A patch of helices and loops that mixes charged side chains with small nonpolar surfaces poses a problem of balance: a binder must cover the nonpolar parts without stripping water from charges it cannot pair. The site considered here belongs to a YozE SAM-like domain-containing protein from Burkholderiaceae, and the binder is a nanobody. All structures and binding effects are computed, not measured, and may be mistaken.

Target sequence: MKILLDLGDLDTIADDDEVLSIIRNVVSNSHELESGELLYIASVTAEVVESTSSTKPARSFLTWIKQQAKRDDPVGDLARDVRRDGNAPSGRVSKTGWLGYLRASNASSGAVAAFREAWDEFAAQLE

Starting nanobody: QVQLVESGGGLVQAGGSLRLSCAASGRISSTYAMGWYRQAPGKQRELVAAITGKGYADYGDFVKGRFTISRGNAKNTVYLQMNSLSVEDTAVYYCAAWTRFGSGGSYSGDSYFDYWGQGTQVTVSS

This is the structural model for those sequences.
Amino acid sequence: MKILLDLGDLDTIADDDEVLSIIRNVVSNSHELESGELLYIASVTAEVVESTSSTKPARSFLTWIKQQAKRDDPVGDLARDVRRDGNAPSGRVSKTGWLGYLRASNASSGAVAAFREAWDEFAAQLE
Amino acid sequence: QVQLVESGGGLVQAGGSLRLSCAASGRISSTYAMGWYRQAPGKQRELVAAITGKGYADYGDFVKGRFTISRGNAKNTVYLQMNSLSVEDTAVYYCAAWTRFGSGGSYSGDSYFDYWGQGTQVTVSS
């Protein structure tokens, strides 16, 4: 039996090789079927069909800031908070719109200072 | 291992000005934000001003344009220029440095300070 998986478009900051490595690792494990039989997958071939690499400029602040979550600085800390926030503004929201959201969320001056830095970096990468 | 030392506090008449200084005893990475918080007796501490390593700043609402935070050339020193002081500004002022501001799923910034000082007293007489 040969199976093809279509995972569609992945929204990730990982590069193609890292994603392929993870997929191969997950699929290579043995799995128990509902019948109780073990499925052992002897070989896995994986390739990227159409790359949407994280190196492409993000067009919204939400997408861009989520890509900053590994940074060891206040922008990274803001990114991690945004990733946990299910109510974060989506789409192409203005700087003023984001600032208003953060103020309404009782953001500290530390978070807002980080946001001002993050916004200038986001805007610069659009140029 | 790194100590922050505040200076420049004291007694000042209402309407007056003070400039607080904070110097680190060692190197603080440019990835650190620095800032000032204050605590008056019987009150919760509150963040007065924060500035990132690249110089982006924000202030507590009560500041209302009266204070300015800045960083020195070596990024190991932070200043707070305090103008138009009132009695309500009387507090112990603490310098702090951090890469994280206490992100428990909210932007509130209940700060997890990596370094902070022992404070300097500011007293505003009317």
């Amino acid at each position: 039996m040969k199976i093809l998986l279509d995972l569609g478009d992945l929204d990730t900051i990982a590069d193609d090789d890292e994603v392929l490595s993870i997929i191969r690792n997950v699929v290579s494990n043995s799995h128990e079927l509902e019948s109780g039989e073990l499925l052992y997958i002897a070989s896995v071939t994986a390739e990227v069909v159409e790359s949407t690499s994280s190196t492409k400029p993000a067009r919204s602040f939400l997408t861009w800031i989520k890509q900053q979550a590994k940074r060891d600085d206040p922008v990274g800390d803001l990114a991690r908070d945004v990733r946990r926030d299910g109510n974060a503004p989506s789409g192409r929201v203005s700087k003023t719109g984001w600032l208003g959201y953060l103020r309404a969320s009782n953001a500290s001056s530390g978070a807002v200072a980080a946001f001002r830095e993050a916004w200038d970096e986001f805007a610069a990468q659009l140029e | 291992q790194v100590q922050l030392v505040e200076s420049g506090g004291g007694l000042v008449q209402a309407g007056g000005s003070l400039r607080l200084s904070c110097a680190a005893s060692g190197r603080i990475s440019s990835t650190y934000a620095m800032g000032w918080y204050r605590q008056a007796p019987g009150k919760q501490r509150e963040l007065v001003a924060a500035i990132t390593g690249k110089g982006y700043a924000d202030y507590g609402d009560f500041v209302k344009g009266r204070f300015t935070i800045s960083r020195g050339n070596a990024k190991n020193t932070v200043y707070l220029q305090m103008n138009s002081l009132s009695v309500e500004d009387t507090a112990v002022y603490y310098c702090a440095a951090w890469t994280r501001f206490g992100s428990g799923g909210s932007y509130s910034g209940d700060s997890y300070f990596d370094y902070w000082g022992q404070g300097t007293q500011v007293t505003v007489s009317s």

Numbering runs sequentially along each chain, without an antibody scheme. Each step modifies the working design, the best so far, and is judged against it.

Binding-wise, the T52D/S106R variant is predicted to be severely impaired. In the starting nanobody, Thr52 of CDR2 rests on target Ala113 and hydrogen-bonds to target Glu117, while Ser106 of CDR3 grazes target Asp81. The variant cannot be placed reliably. A carboxylate beside Glu117 may be repelled, although either substitution could be responsible.

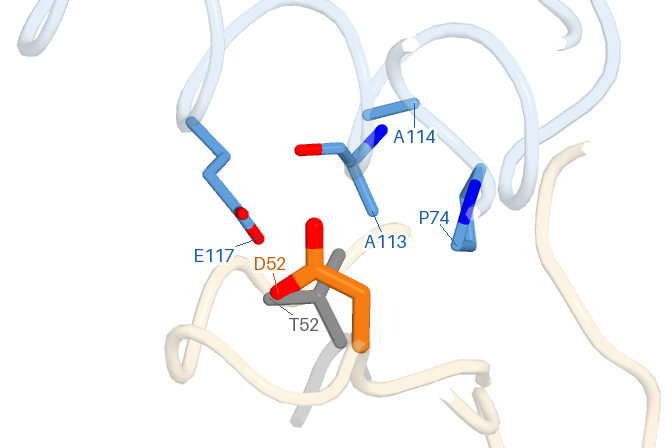
T52D laid onto the earlier pose, with the old side chain gray, the new one orange, and target Pro74, Ala113, Ala114 and Glu117 blue. Throughout, dashed lines are the polar contacts of just the one model drawn; the description keeps to bonds found in a majority of the models.

Variant A33I is predicted to be affinity-enhancing. Ala33 of CDR1 scarcely reaches target Pro74, whereas isoleucine packs against both Pro74 and Gly110. Binder Phe101 also gains contact with target Gly110 and Ala114. Better nonpolar packing apparently outweighs the hydrogen bonds lost from binder Gly60 and Ser103. A33I enters the working design.

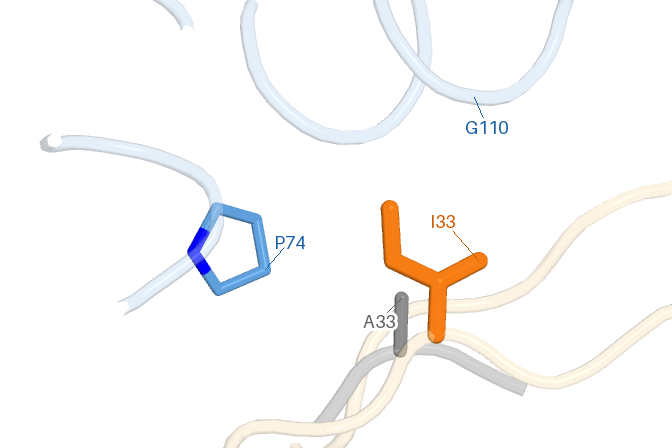
A33I beside target Pro74 and Gly110.

For Y56R/S108Y, the computed binding verdict is strongly unfavorable. Binder Tyr56 lies across target Arg116, Glu117 and Asp120, hydrogen-bonding to the last, and binder Ser108 touches target Asn106. No dependable pose emerges for the variant. Losing the fitted ring or crowding position 108 could each explain this.

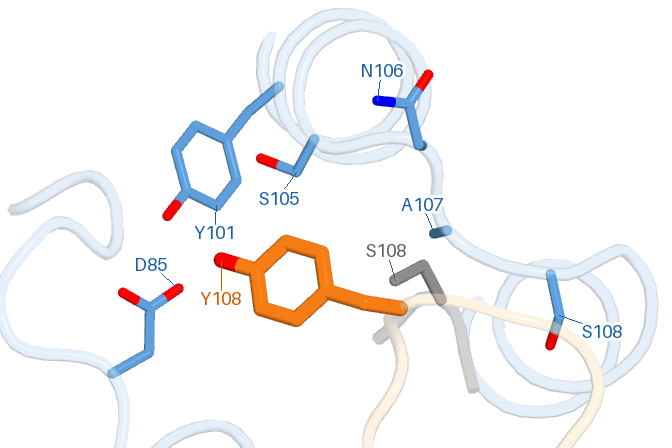
Binder S108Y near target Tyr101, Ser105, Asn106 and Ala107.

T31Y/A57Q is expected to impair binding. Binder residue 31 packs against target Asp73 as either threonine or tyrosine, and residue 57 keeps its backbone hydrogen bond to target Arg116. The contacts do not explain the loss.

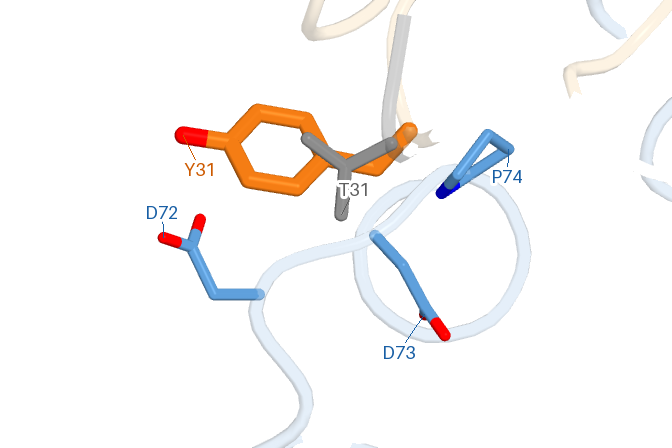
T31Y beside target Asp72, Asp73 and Pro74.

Once Y107N is made, the modelled interaction is undermined. Tyr107 of CDR3 nestles among target Leu78, Asp81, Val82, Asp85, Leu102, Ser105 and Ala107, hydrogen-bonds to Asp85, and pairs its backbone with that of target Ser108. Asparagine retains only a hydrogen bond to Asp85, suggesting that nothing here compensates for the missing ring.

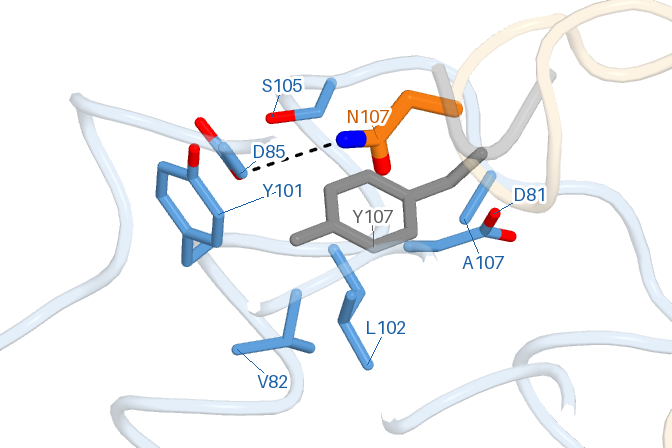
Y107N among target Asp81, Val82, Asp85 and Leu102.

Binding-wise, the I33P/D58N variant is predicted to be greatly impaired. Binder Asp58 forms salt bridges with target Arg103 and Arg116, hydrogen-bonds to Ser109, and touches Val112 and Ala113. A neutral amide cannot supply those salt bridges, and proline may distort CDR1 where Ile33 meets target Pro74. With no trustworthy pose for the variant, both remain inferences.

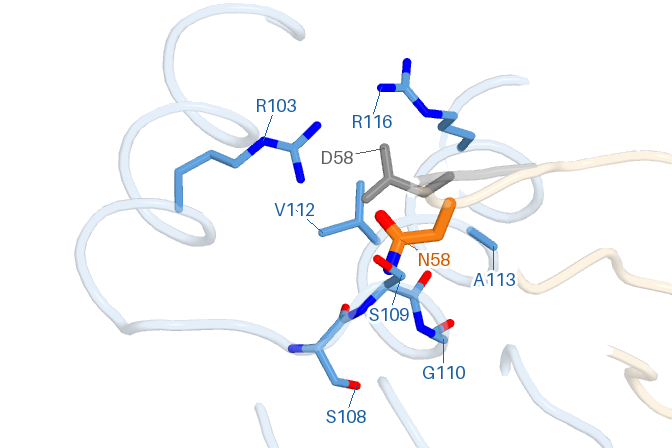
D58N laid onto the earlier pose, near target Arg103, Ser109 and Arg116.

Variant D58N/Y107R is computed to be sharply affinity-lowering. It removes both the charge that pairs with the target arginines and the ring that covers target Leu78, Val82 and Leu102, and its placement is uncertain. Suspicion falls again on D58N, but that substitution has not been tested alone.

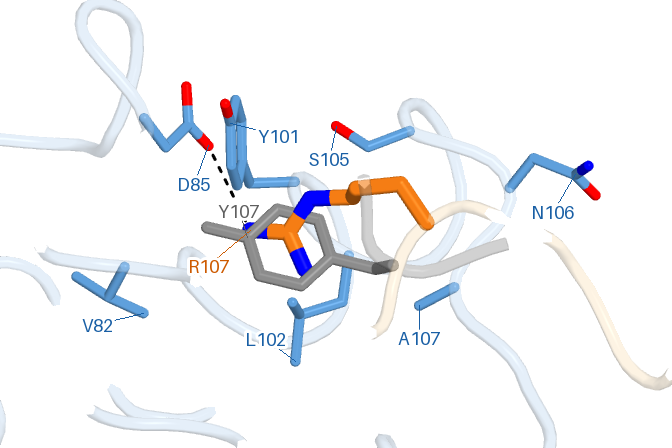
Y107R near target Val82, Asp85, Tyr101 and Leu102.

For Y107N/S111D, the predicted binding verdict is favorable. Binder Asn107 gives up the tyrosine's packing and hydrogen-bonds to target Asp81. Binder Ser111 has no stable partner, but its replacement, aspartate, hydrogen-bonds to target Ser108 and the backbone of target Gly110, a natural role for a carboxylate. The backbones of binder Gly102 and Ser103 gain bonds to target Ser108 and Asp81, respectively. Because Y107N alone is unfavorable, S111D earns the credit in this background, perhaps by anchoring a different arrangement of CDR3. Both substitutions join the working design.

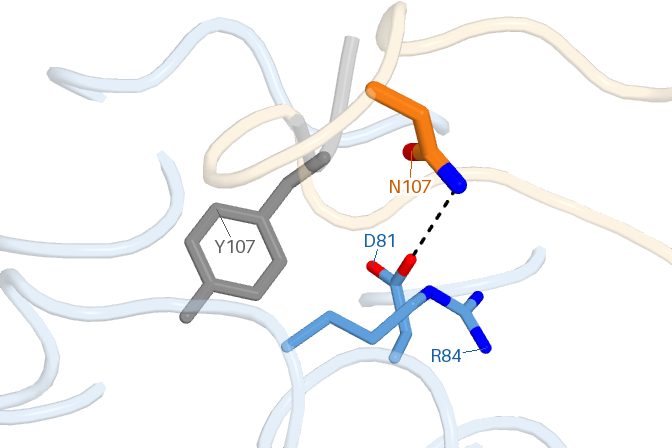
Y107N near target Asp81 and Arg84, with the old binder laid onto the new pose.

T99S/N107F is expected to weaken binding. Binder residue 99 only brushes target Asp77, before and after. Phe107 recovers much of the former aromatic packing, including target Leu102 and Ala107, and new hydrogen bonds form nearby, but the backbone bonds of binder Gly102 and Ser103 disappear. A ring at 107 may therefore help one loop arrangement and compete with another.

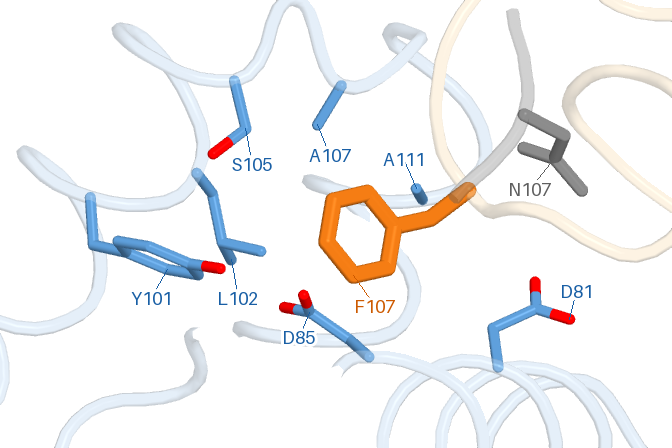
N107F near target Asp81, Asp85 and Leu102, with the old binder laid onto the new pose.

Once S103R is made, the predicted interaction is weakened. Binder Ser103 holds target Asp81 through both backbone and side chain. Arginine, despite its complementary charge, merely skims target Asp81, Asp85, Ser105 and Asn106, and binder Gly102 and Asn107 lose their hydrogen bonds. Fit seems to matter more here than charge.

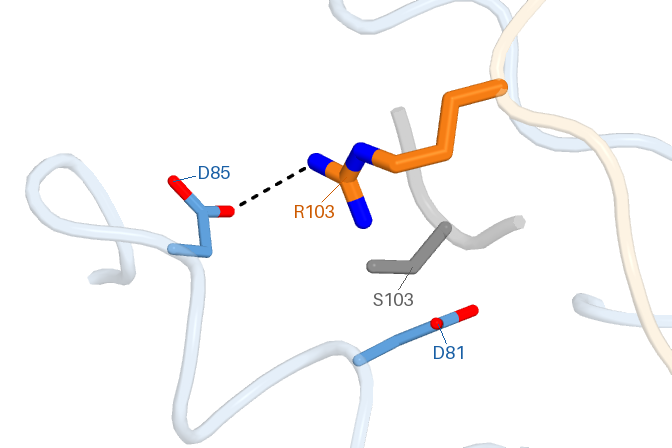
S103R near target Asp81 and Asp85, with the old binder laid onto the new pose.

Binding-wise, the F101L/S103G variant is modelled as heavily impaired. Binder Phe101 spans target Pro74, Asp77, Leu78, Gly110, Ala111 and Ala114, and the smaller leucine misses Pro74 and Ala114. Binder Gly103 forfeits the serine's bonds to target Asp81, and those of binder Gly102 and Asn107 also vanish. Packing and polar losses probably both contribute.

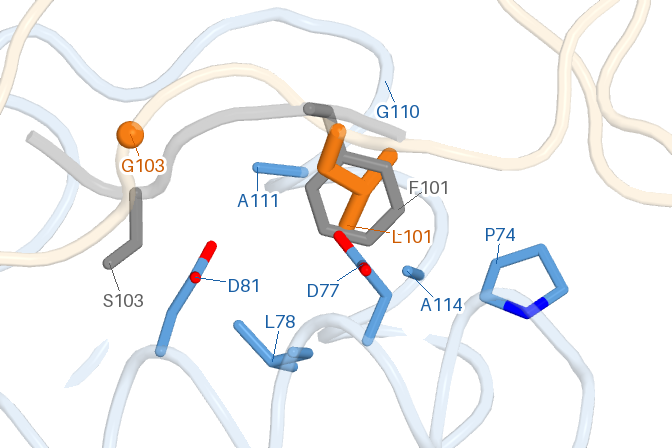
F101L/S103G against target Pro74, Leu78, Asp81 and Ala114.

Variant G102I/S103I is predicted to be strongly affinity-lowering. Binder Ile103 gains packing against target Leu78, Asp81 and Leu102, but neither isoleucine keeps its predecessor's hydrogen bonds. Binder Asn107 also releases target Asp81, and binder Asp111 releases target Gly110. Branched side chains may deny the loop the shape this network requires.

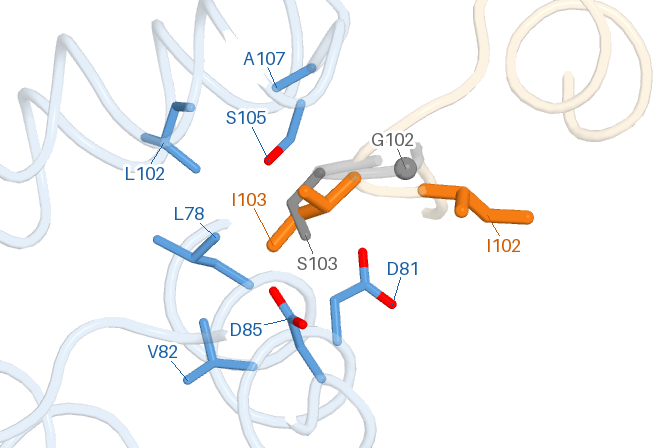
G102I/S103I near target Leu78, Asp81 and Leu102.

For I33T/Y56F, the computed binding verdict is highly unfavorable. Threonine puts a smaller, polar group where binder Ile33 covers target Pro74 and Gly110, and phenylalanine lacks the hydroxyl that links binder Tyr56 to target Asp120. The variant yields no convincing pose, and the two effects cannot be separated.

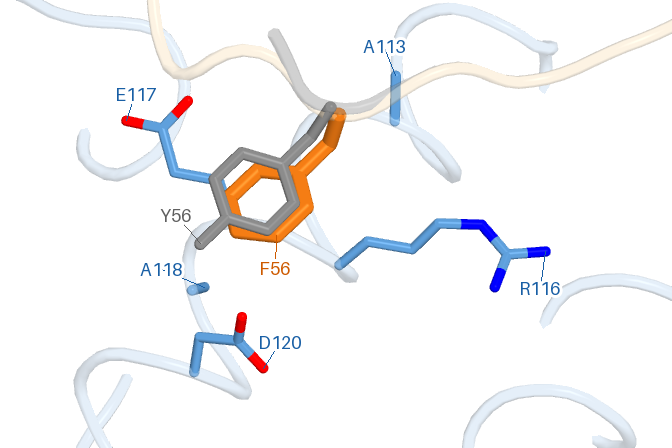
Y56F laid onto the earlier pose, near target Arg116, Glu117 and Asp120.

T99R/S106G is expected to improve binding. Binder Thr99 hardly meets target Asp77, whereas the long, cationic arginine forms a salt bridge with target Asp72. Binder Gly106 exchanges the serine's packing against target Arg84 for a backbone hydrogen bond to target Asp81. The backbones of binder Asn107 and Asp110 gain bonds to target Asp81 and Ser108, respectively. Charge pairing and glycine's conformational freedom may both help, and the working design takes both substitutions.

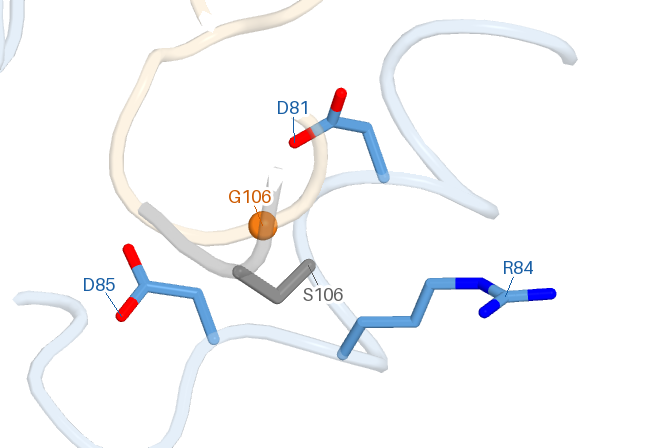
S106G beside target Asp81, Arg84 and Asp85.

Once G104I/D110S is made, the modelled interaction is undermined. Binder Gly104 makes only glancing contact, while isoleucine lies against target Asp81, Val82, Asp85, Tyr101 and Ser105. However, binder residue 110 loses its backbone bond to target Ser108, and binder Gly106 and Asn107 lose theirs to target Asp81. The added packing and new bonds to target Ser105 and Asn106 apparently fail to compensate, and the pair is not kept.

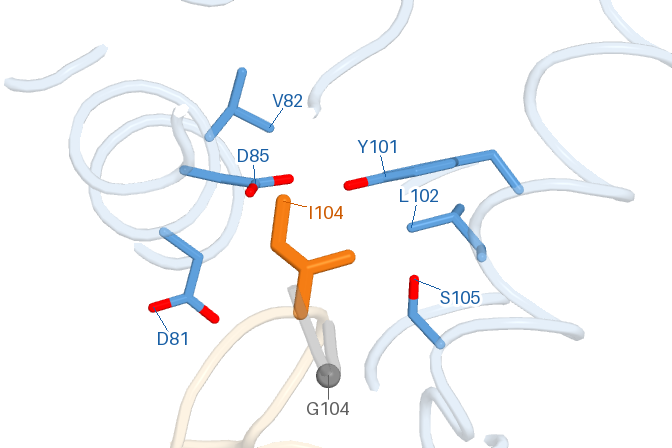
G104I among target Asp81, Val82, Asp85, Tyr101 and Ser105.

The best design overall carries A33I/T99R/S106G/Y107N/S111D. It is predicted to bind far better than the starting nanobody, and its interface is modelled with confidence.

Its sequence: QVQLVESGGGLVQAGGSLRLSCAASGRISSTYIMGWYRQAPGKQRELVAAITGKGYADYGDFVKGRFTISRGNAKNTVYLQMNSLSVEDTAVYYCAAWRRFGSGGGNSGDDYFDYWGQGTQVTVSS

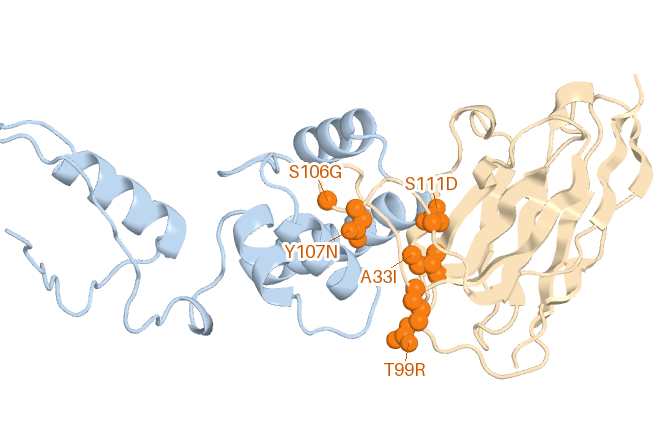
The final complex, with the target pale blue, the binder pale orange, and side chains that differ from the start as orange spheres.

For this target, the predictions favor substantial nonpolar side chains, binder Ile33 and Phe101, over the patch around target Pro74 and Gly110. Around that patch they favor matched polar partners: binder Asp58 for target Arg103 and Arg116, Thr52 for target Glu117, Tyr56 for target Asp120, and Arg99 for target Asp72. Most of these preferences rest on paired substitutions and remain tentative individually.

In CDR3, they favor Asp111 together with small residues, Gly102, Ser103, Gly106 and Asn107, that hydrogen-bond to target Asp81 and Ser108. They disfavor removing the ring at 107 without a compensating anchor, disturbing the polar groups of CDR2, and adding bulk at binder positions 102 to 104, where new contact comes at the expense of the loop's hydrogen bonds.